# Editing a nanobody against a Percidae SSC5D-like protein

The starting design was a 119-residue nanobody (VHH) set against strands and loops of its target, a soluble scavenger receptor cysteine-rich domain-containing protein (SSC5D-like) from Percidae.

Target sequence, possibly a single domain: MLHLDMDHLLLLLLLLWSSGLQAEGELNSTESVRLVGGASRCAGTLEVKHEGEWRPVDGFYSGWTLKTAAAACRELDCGSAVSVEREKSSDRSVWGISSGCVESGSALRECAESDSSSSFLHLTCSGKPNKDMNE

Starting nanobody: QVQLVESGGGLVQPGGSLRLSCAASGSTVIFFLMGWYRQAPGEQRESVASMLSDGITKYADSVKGRFTISRDNAKNTVALQMNSLKPEDTAVYYCHAKSDTGGTYNRYWGQGTQVTVSS

Structure prediction before any mutation:
Amino acid sequence: MLHLDMDHLLLLLLLLWSSGLQAEGELNSTESVRLVGGASRCAGTLEVKHEGEWRPVDGFYSGWTLKTAAAACRELDCGSAVSVEREKSSDRSVWGISSGCVESGSALRECAESDSSSSFLHLTCSGKPNKDMNE
Amino acid sequence: QVQLVESGGGLVQPGGSLRLSCAASGSTVIFFLMGWYRQAPGEQRESVASMLSDGITKYADSVKGRFTISRDNAKNTVALQMNSLKPEDTAVYYCHAKSDTGGTYNRYWGQGTQVTVSS
């Protein structure tokens, strides 16, 4: 008859910590999106970390609206969306992220597809972190 | 299924011209981007020209002033007028398109058409 004891529980906890599979994935969700190059951390070029790599989000896709941007601002803990615009740049690796995937409630990194583009999304959020709204 | 079909490739002498065409079939969606890439033997595929559905264009530096991209959004076609062709333009040219259909970010490639510039 097999019993779960403290030694087996400790070994399982150590394996979970060493693997980092589930907990690190969940902990990285709020640290997998950033705005760079703006006047504050809540304005700038939208970048997403996926598969260990930070890339800007494809700006040529024009299906992003303020609704889509609001979801991104919430993931960033940057309040509501003020604007979403395209920035032109040299051609480089990007994440392609459809508005439909984001608006369905998925995290941005879950919507990322590898691509290349010469345009990036520039996102401006209100910058008022929502400590009173319960998600 | 969406298919991109290129046409207009061929053999041409330096200084000549060709017009490539690409038609999308199997869908009525409007692509937010259509464009052209090329690949010479042993090289990476590179962007040549692209056009957004609202008419904004981008060209590779090596083709500016010589190539002109155009689209017909209603027919889902894109064309590349290539003038003043050089041997360095020899490559397989691929039509490329991007869409967002049903909340899915999609990319499409044609099978390619050969362009050869030699005397």

Residues are numbered sequentially along each chain, not by an antibody scheme. All structures and binding outcomes were predicted, with no experiments behind them.

The binder's F32, in CDR1, lay against target Y61, while its L33 and L52 met target F60. CDR3 supplied the polar contacts. Its K98 formed salt bridges with target D58 and D115, its Y105 hydrogen-bonded to the same pair, and its D100 hydrogen-bonded to target Y61.

Each mutant was made from, and compared with, the best design up to that point, called the parent sequence. Edits always name binder residues.

## K58N

K58, in CDR2, rested against target S118. The model predicted improved binding for K58N, and the edit was kept. The asparagine touched target F60 instead, and binder Y37 gained a hydrogen bond to target S116. A shorter, neutral side chain may have fitted better beside the aromatic ring.

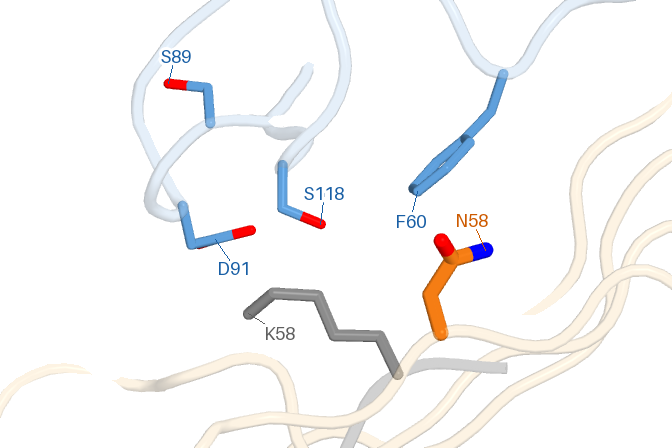
K58N, with the old side chain gray, the new one orange, and target F60, S89, D91 and S118 blue. Each close-up shows one of several predicted models, with close polar atoms joined by dashes; a bond that most other predictions lack is treated as absent in the text.

## F32Q and R107Y

F32 now touched target F60 and Y61, while R107, in CDR3, contacted target D115 and the backbone of S114. This mutant showed a large loss in predicted affinity and was dropped. It could not be placed reliably on the target. Losing the aromatic contact of F32 was a plausible cause, but the two edits could not be separated.

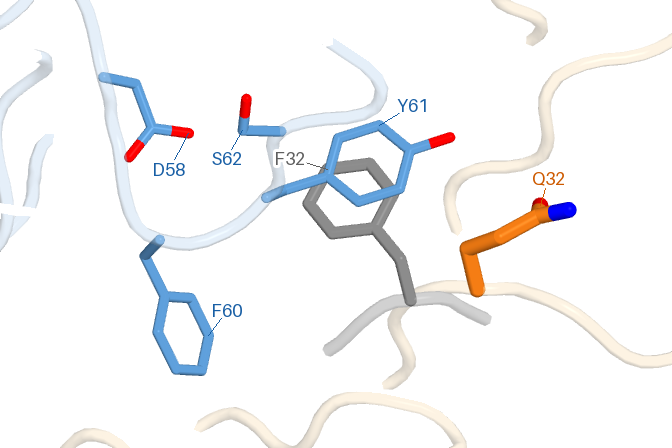
F32Q beside target D58, F60, Y61 and S62.

## T57A

T57, in CDR2, had no consistent contact with the target. With alanine there, the binder was expected to bind better, and the edit was carried forward. A57 made no lasting contact either, but binder H96 gained a hydrogen bond to target D115, and binder Y37 and Y105 settled against target S116 and D58, respectively. The effect was presumably indirect, since nothing at position 57 explained it.

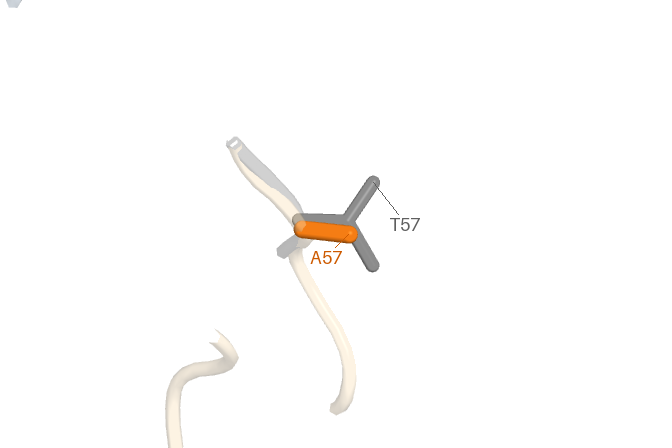
T57A, with the old binder laid onto the new pose and no target residue near enough to draw.

## D100N

D100 leaned on target Y61 and hydrogen-bonded to it. The binder carrying D100N fell far short of the parent sequence in modelled binding and was set aside. No dependable bound arrangement emerged. Asparagine is about the size of aspartate, so the amide may have been a poorer partner for the local hydrogen bonds.

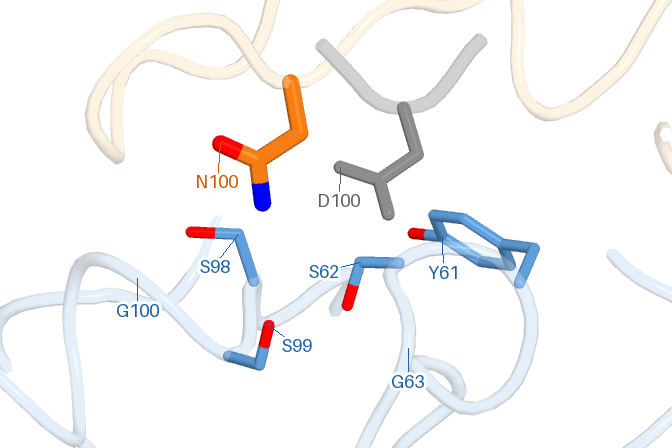
D100N among target Y61, S62, G63, S98, S99 and G100.

## D100E

This edit lengthened the same aspartate, the partner of target Y61, by one carbon. Following D100E, computed binding was severely impaired, and the parent sequence stood. The model again found no convincing placement. Charge alone was apparently not enough, and the reach of the carboxylate probably mattered.

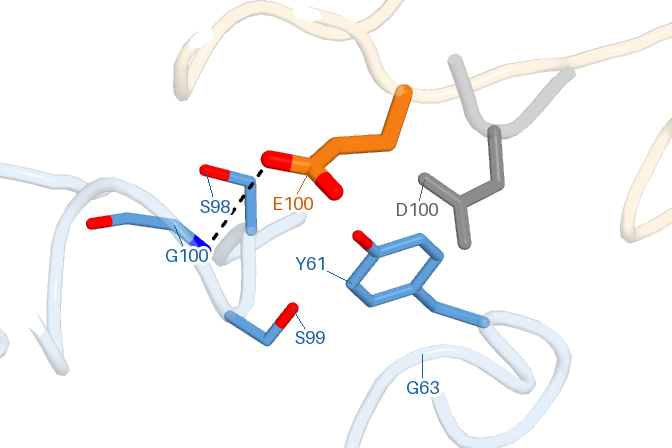
D100E near target Y61, G63, S98, S99 and G100.

## T101D and G103F

In CDR3, T101 had no regular target partner, while G103 used its backbone to hydrogen-bond with target Y61, S99 and G100. The prediction for this pair was greatly improved binding, and both edits entered the parent sequence.

F103 lay against target G100, in a helix, and made a backbone hydrogen bond to target S98. D101 found no steady partner, but binder D100 gained a hydrogen bond to target S98. Glycine leaves its backbone exposed, which may have given the new ring a surface to cover, though neither edit was tested alone.

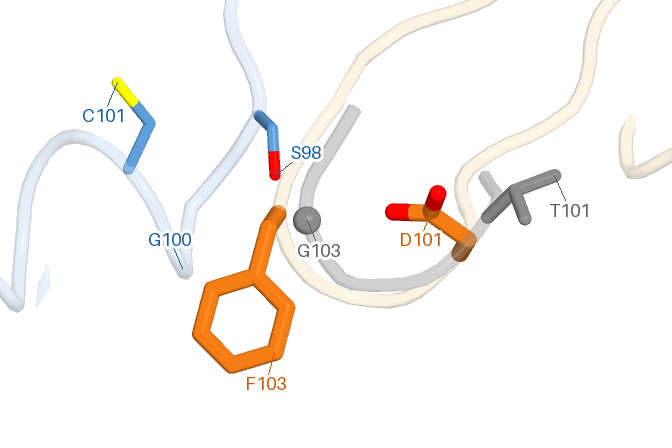
G103F and T101D with target S98, G100 and C101, the old binder laid onto the new pose.

## F103Y and R107S

F103 contacted target G100 and S98. R107 formed a salt bridge with target E113, bonded to the S114 backbone and touched D115. The mutant showed a gain in predicted affinity, and both edits were retained.

Y103 stayed against target G100 without the backbone bond to S98, and S107 hydrogen-bonded to target D115. Binder K98 also pressed against that aspartate. The small serine may have left more room there, although the tyrosine could equally have contributed.

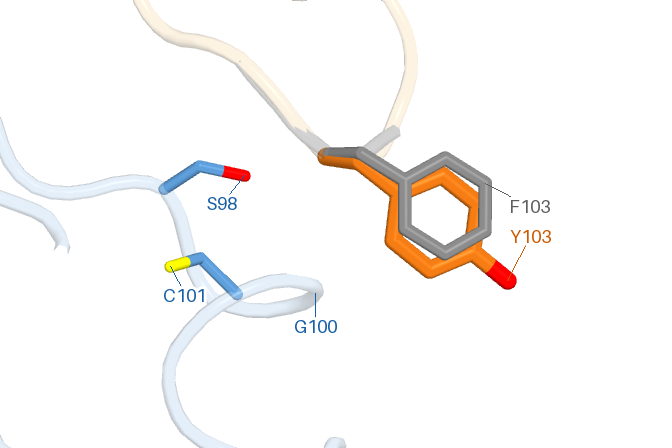
F103Y beside target S98, G100 and C101.

## S107P

S107 touched target D115 and hydrogen-bonded to it. With proline, the binder was predicted to bind about as well as before, so serine stayed. P107 kept the contact but lost the hydrogen bond, suggesting that this bond contributed little.

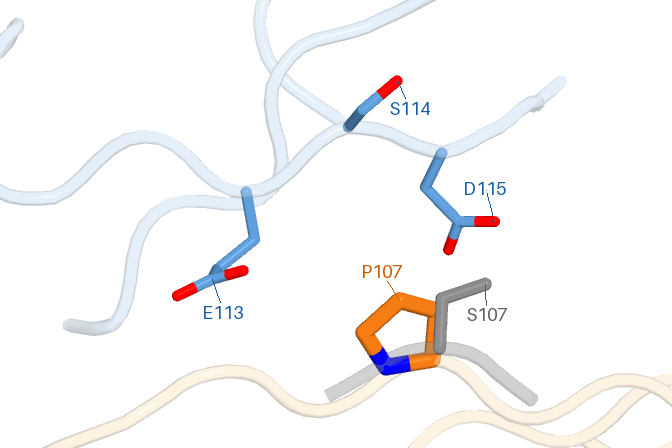
S107P alongside target E113, S114 and D115.

## Y105R and S107K

Y105 hydrogen-bonded to target D58 and D115 and also lay against G96 and E113, while binder S107 bonded to target D115. The double mutant was computed to underperform the parent sequence by a wide margin and was discarded.

Both new residues formed salt bridges with target D115, and R105 formed another with target D58. However, binder Y37 lost contacts with target D91 and S116. Crowding positive charges near binder K98, or removing the tyrosine ring, may have cost more than the salt bridges returned.

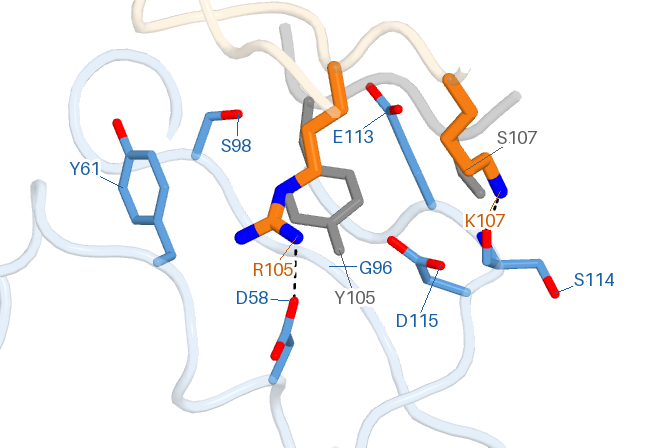
Y105R and S107K with target residues including D58, G96, E113, S114 and D115.

## F32L

F32 spanned the neighbouring rings of target F60 and Y61. After the change to leucine, the modelled complex showed much weaker binding, and phenylalanine was kept. L32 reached only target Y61, and binder D100 lost its hydrogen bond to that tyrosine. Being hydrophobic was evidently insufficient, and the site seemed to need a broad, flat ring.

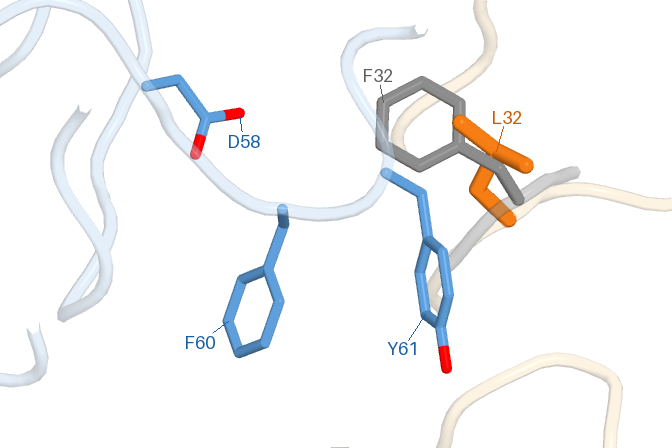
F32L next to target D58, F60 and Y61.

## D100I and Y105R

D100 hydrogen-bonded to target Y61 and S98, and binder Y105 to target D58 and D115. The model predicted greatly impaired binding, and neither edit was adopted. The mutant had no trustworthy position on the target. Disturbing both polar anchors was a likely cause, but each edit's share was unknown.

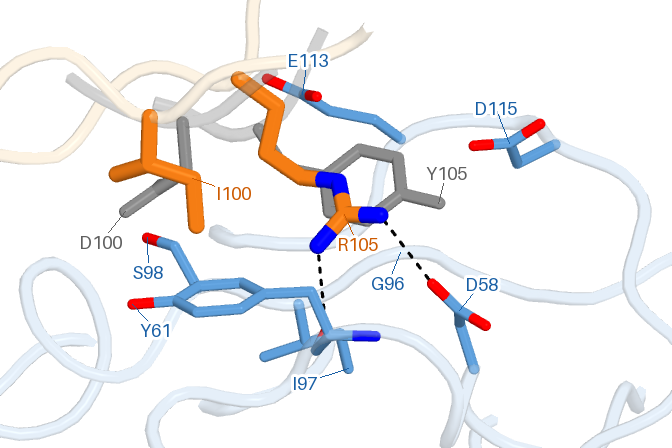
Y105R and D100I with target residues including D58, Y61, S98 and D115.

## H96R

H96, at the base of CDR3, hydrogen-bonded to target D115. H96R brought a large loss in computed affinity and was not kept. The arginine made a salt bridge with target D115 and hydrogen bonds to S116, but binder K98 and S107 no longer fitted snugly against D115, nor binder Y37 against S116. The longer side chain probably gained its contacts at its neighbours' expense.

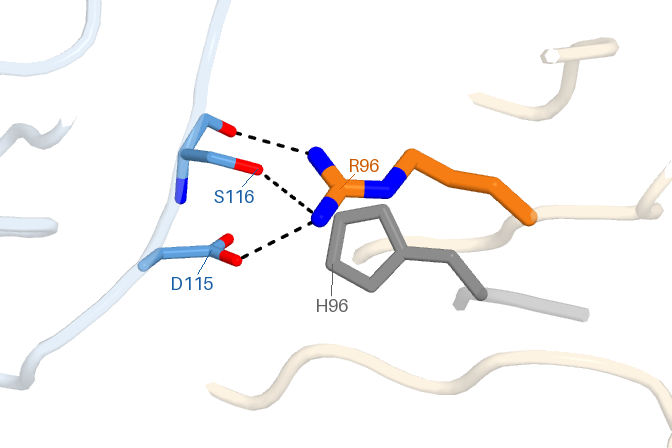
H96R beside target D115 and S116.

## D100L

This edit put a hydrophobic side chain where D100 bonded to target Y61 and S98. The binder ended up with worse predicted binding, and aspartate remained. L100 touched both target residues but hydrogen-bonded to neither, so close contact seemed only a partial substitute. The contacts did not explain why leucine cost less than asparagine or glutamate had in an earlier parent sequence.

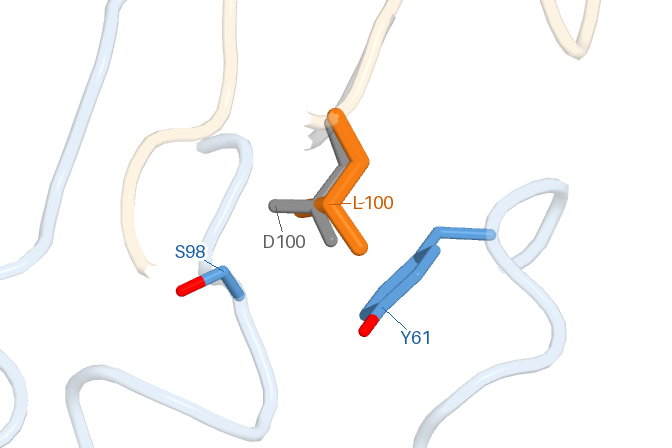
D100L with target Y61 and S98.

## D100N and S107H

D100 held target Y61 and S98 through hydrogen bonds, as binder S107 held target D115. In the model, this mutant bound far less well than the parent sequence and was dropped. Its placement was too uncertain to yield contacts. The result echoed D100N alone, so it revealed little about histidine at 107.

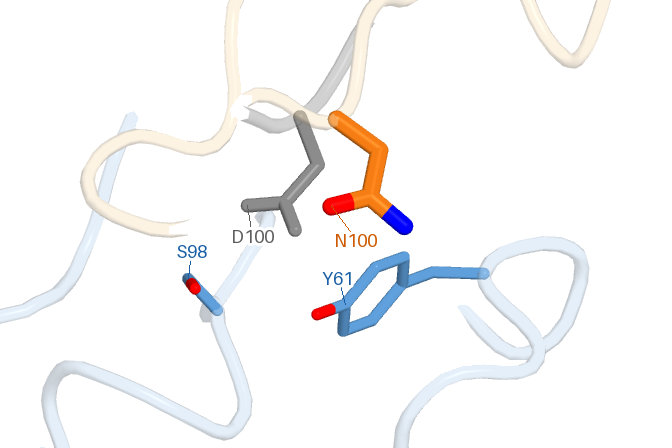
D100N near target Y61 and S98, with the mutant laid onto the earlier design's pose.

## F32E and S50R

F32 rested on target F60 and Y61, while S50, in CDR2, only grazed target F60. Following these edits, predicted binding fell sharply, and both were discarded. R50 reached target F60 and S117, but E32 touched only target Y61, and binder D100 lost its hydrogen bond there. The resemblance to F32L pointed to the missing ring, without ruling out harm from the arginine.

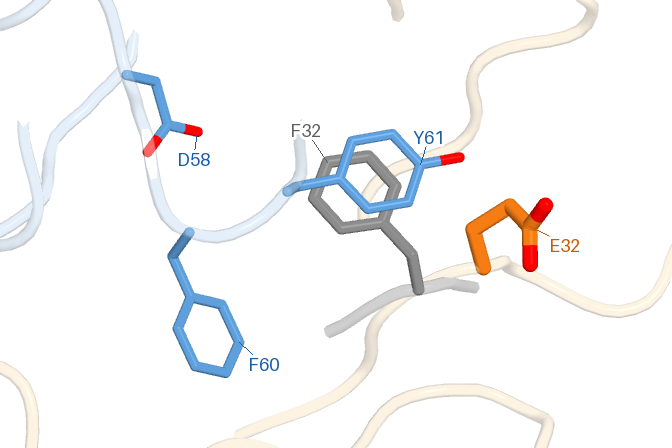
F32E beside target D58, F60 and Y61.

## L52S and Y103H

L52, in CDR2, touched target F60, and binder Y103 covered target G100. The model predicted essentially unaltered binding, and the parent sequence stood. S52 had no stable target contact, while H103 touched target C101 and made a backbone hydrogen bond to target S98. Both positions may have been tolerant, or a gain at one may have offset a loss at the other.

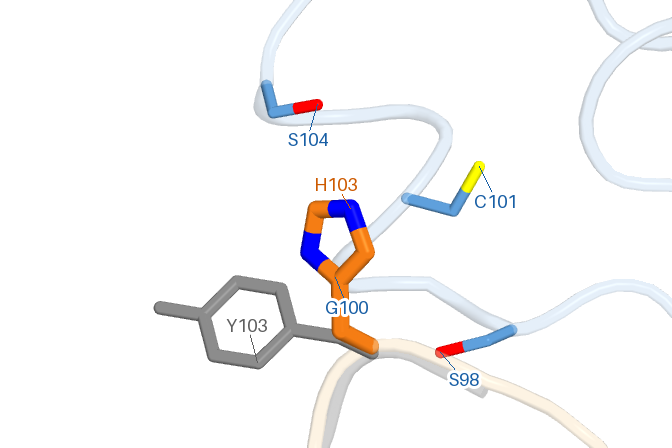
Y103H with target S98, G100, C101 and S104.

## The final design

The best design carried T57A, K58N, T101D, G103Y (by way of phenylalanine) and R107S. It was predicted to bind far better than the start, with a confidently modelled interface.

Final sequence: QVQLVESGGGLVQPGGSLRLSCAASGSTVIFFLMGWYRQAPGEQRESVASMLSDGIANYADSVKGRFTISRDNAKNTVALQMNSLKPEDTAVYYCHAKSDDGYTYNSYWGQGTQVTVSS

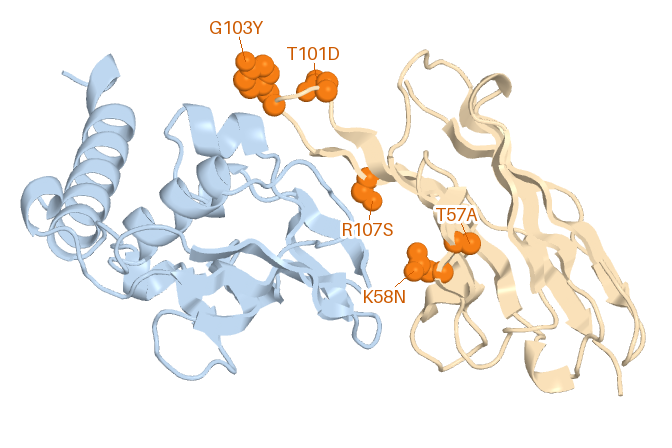
The final complex, with the target pale blue, the binder pale orange and side chains that differ from the start as orange spheres.

## What this target wants

The predictions favored phenylalanine at binder position 32 across target F60 and Y61, and aspartate at 100 bonding to target Y61 and S98. Around target D58 and D115, the best design kept binder H96, K98 and Y105, while its framework Y37 held target D91 and S116. K98 and Y37 were never edited, so their importance rested on contacts alone.

The predictions also favored asparagine at binder position 58 and alanine at 57. A ring at 103, aspartate at 101 and a small residue at 107 accompanied gains, though only in paired edits.

They argued against replacing F32 or D100, even with close relatives, and against adding long basic side chains around target D115, where new salt bridges came with lost neighbouring contacts and much weaker predicted binding.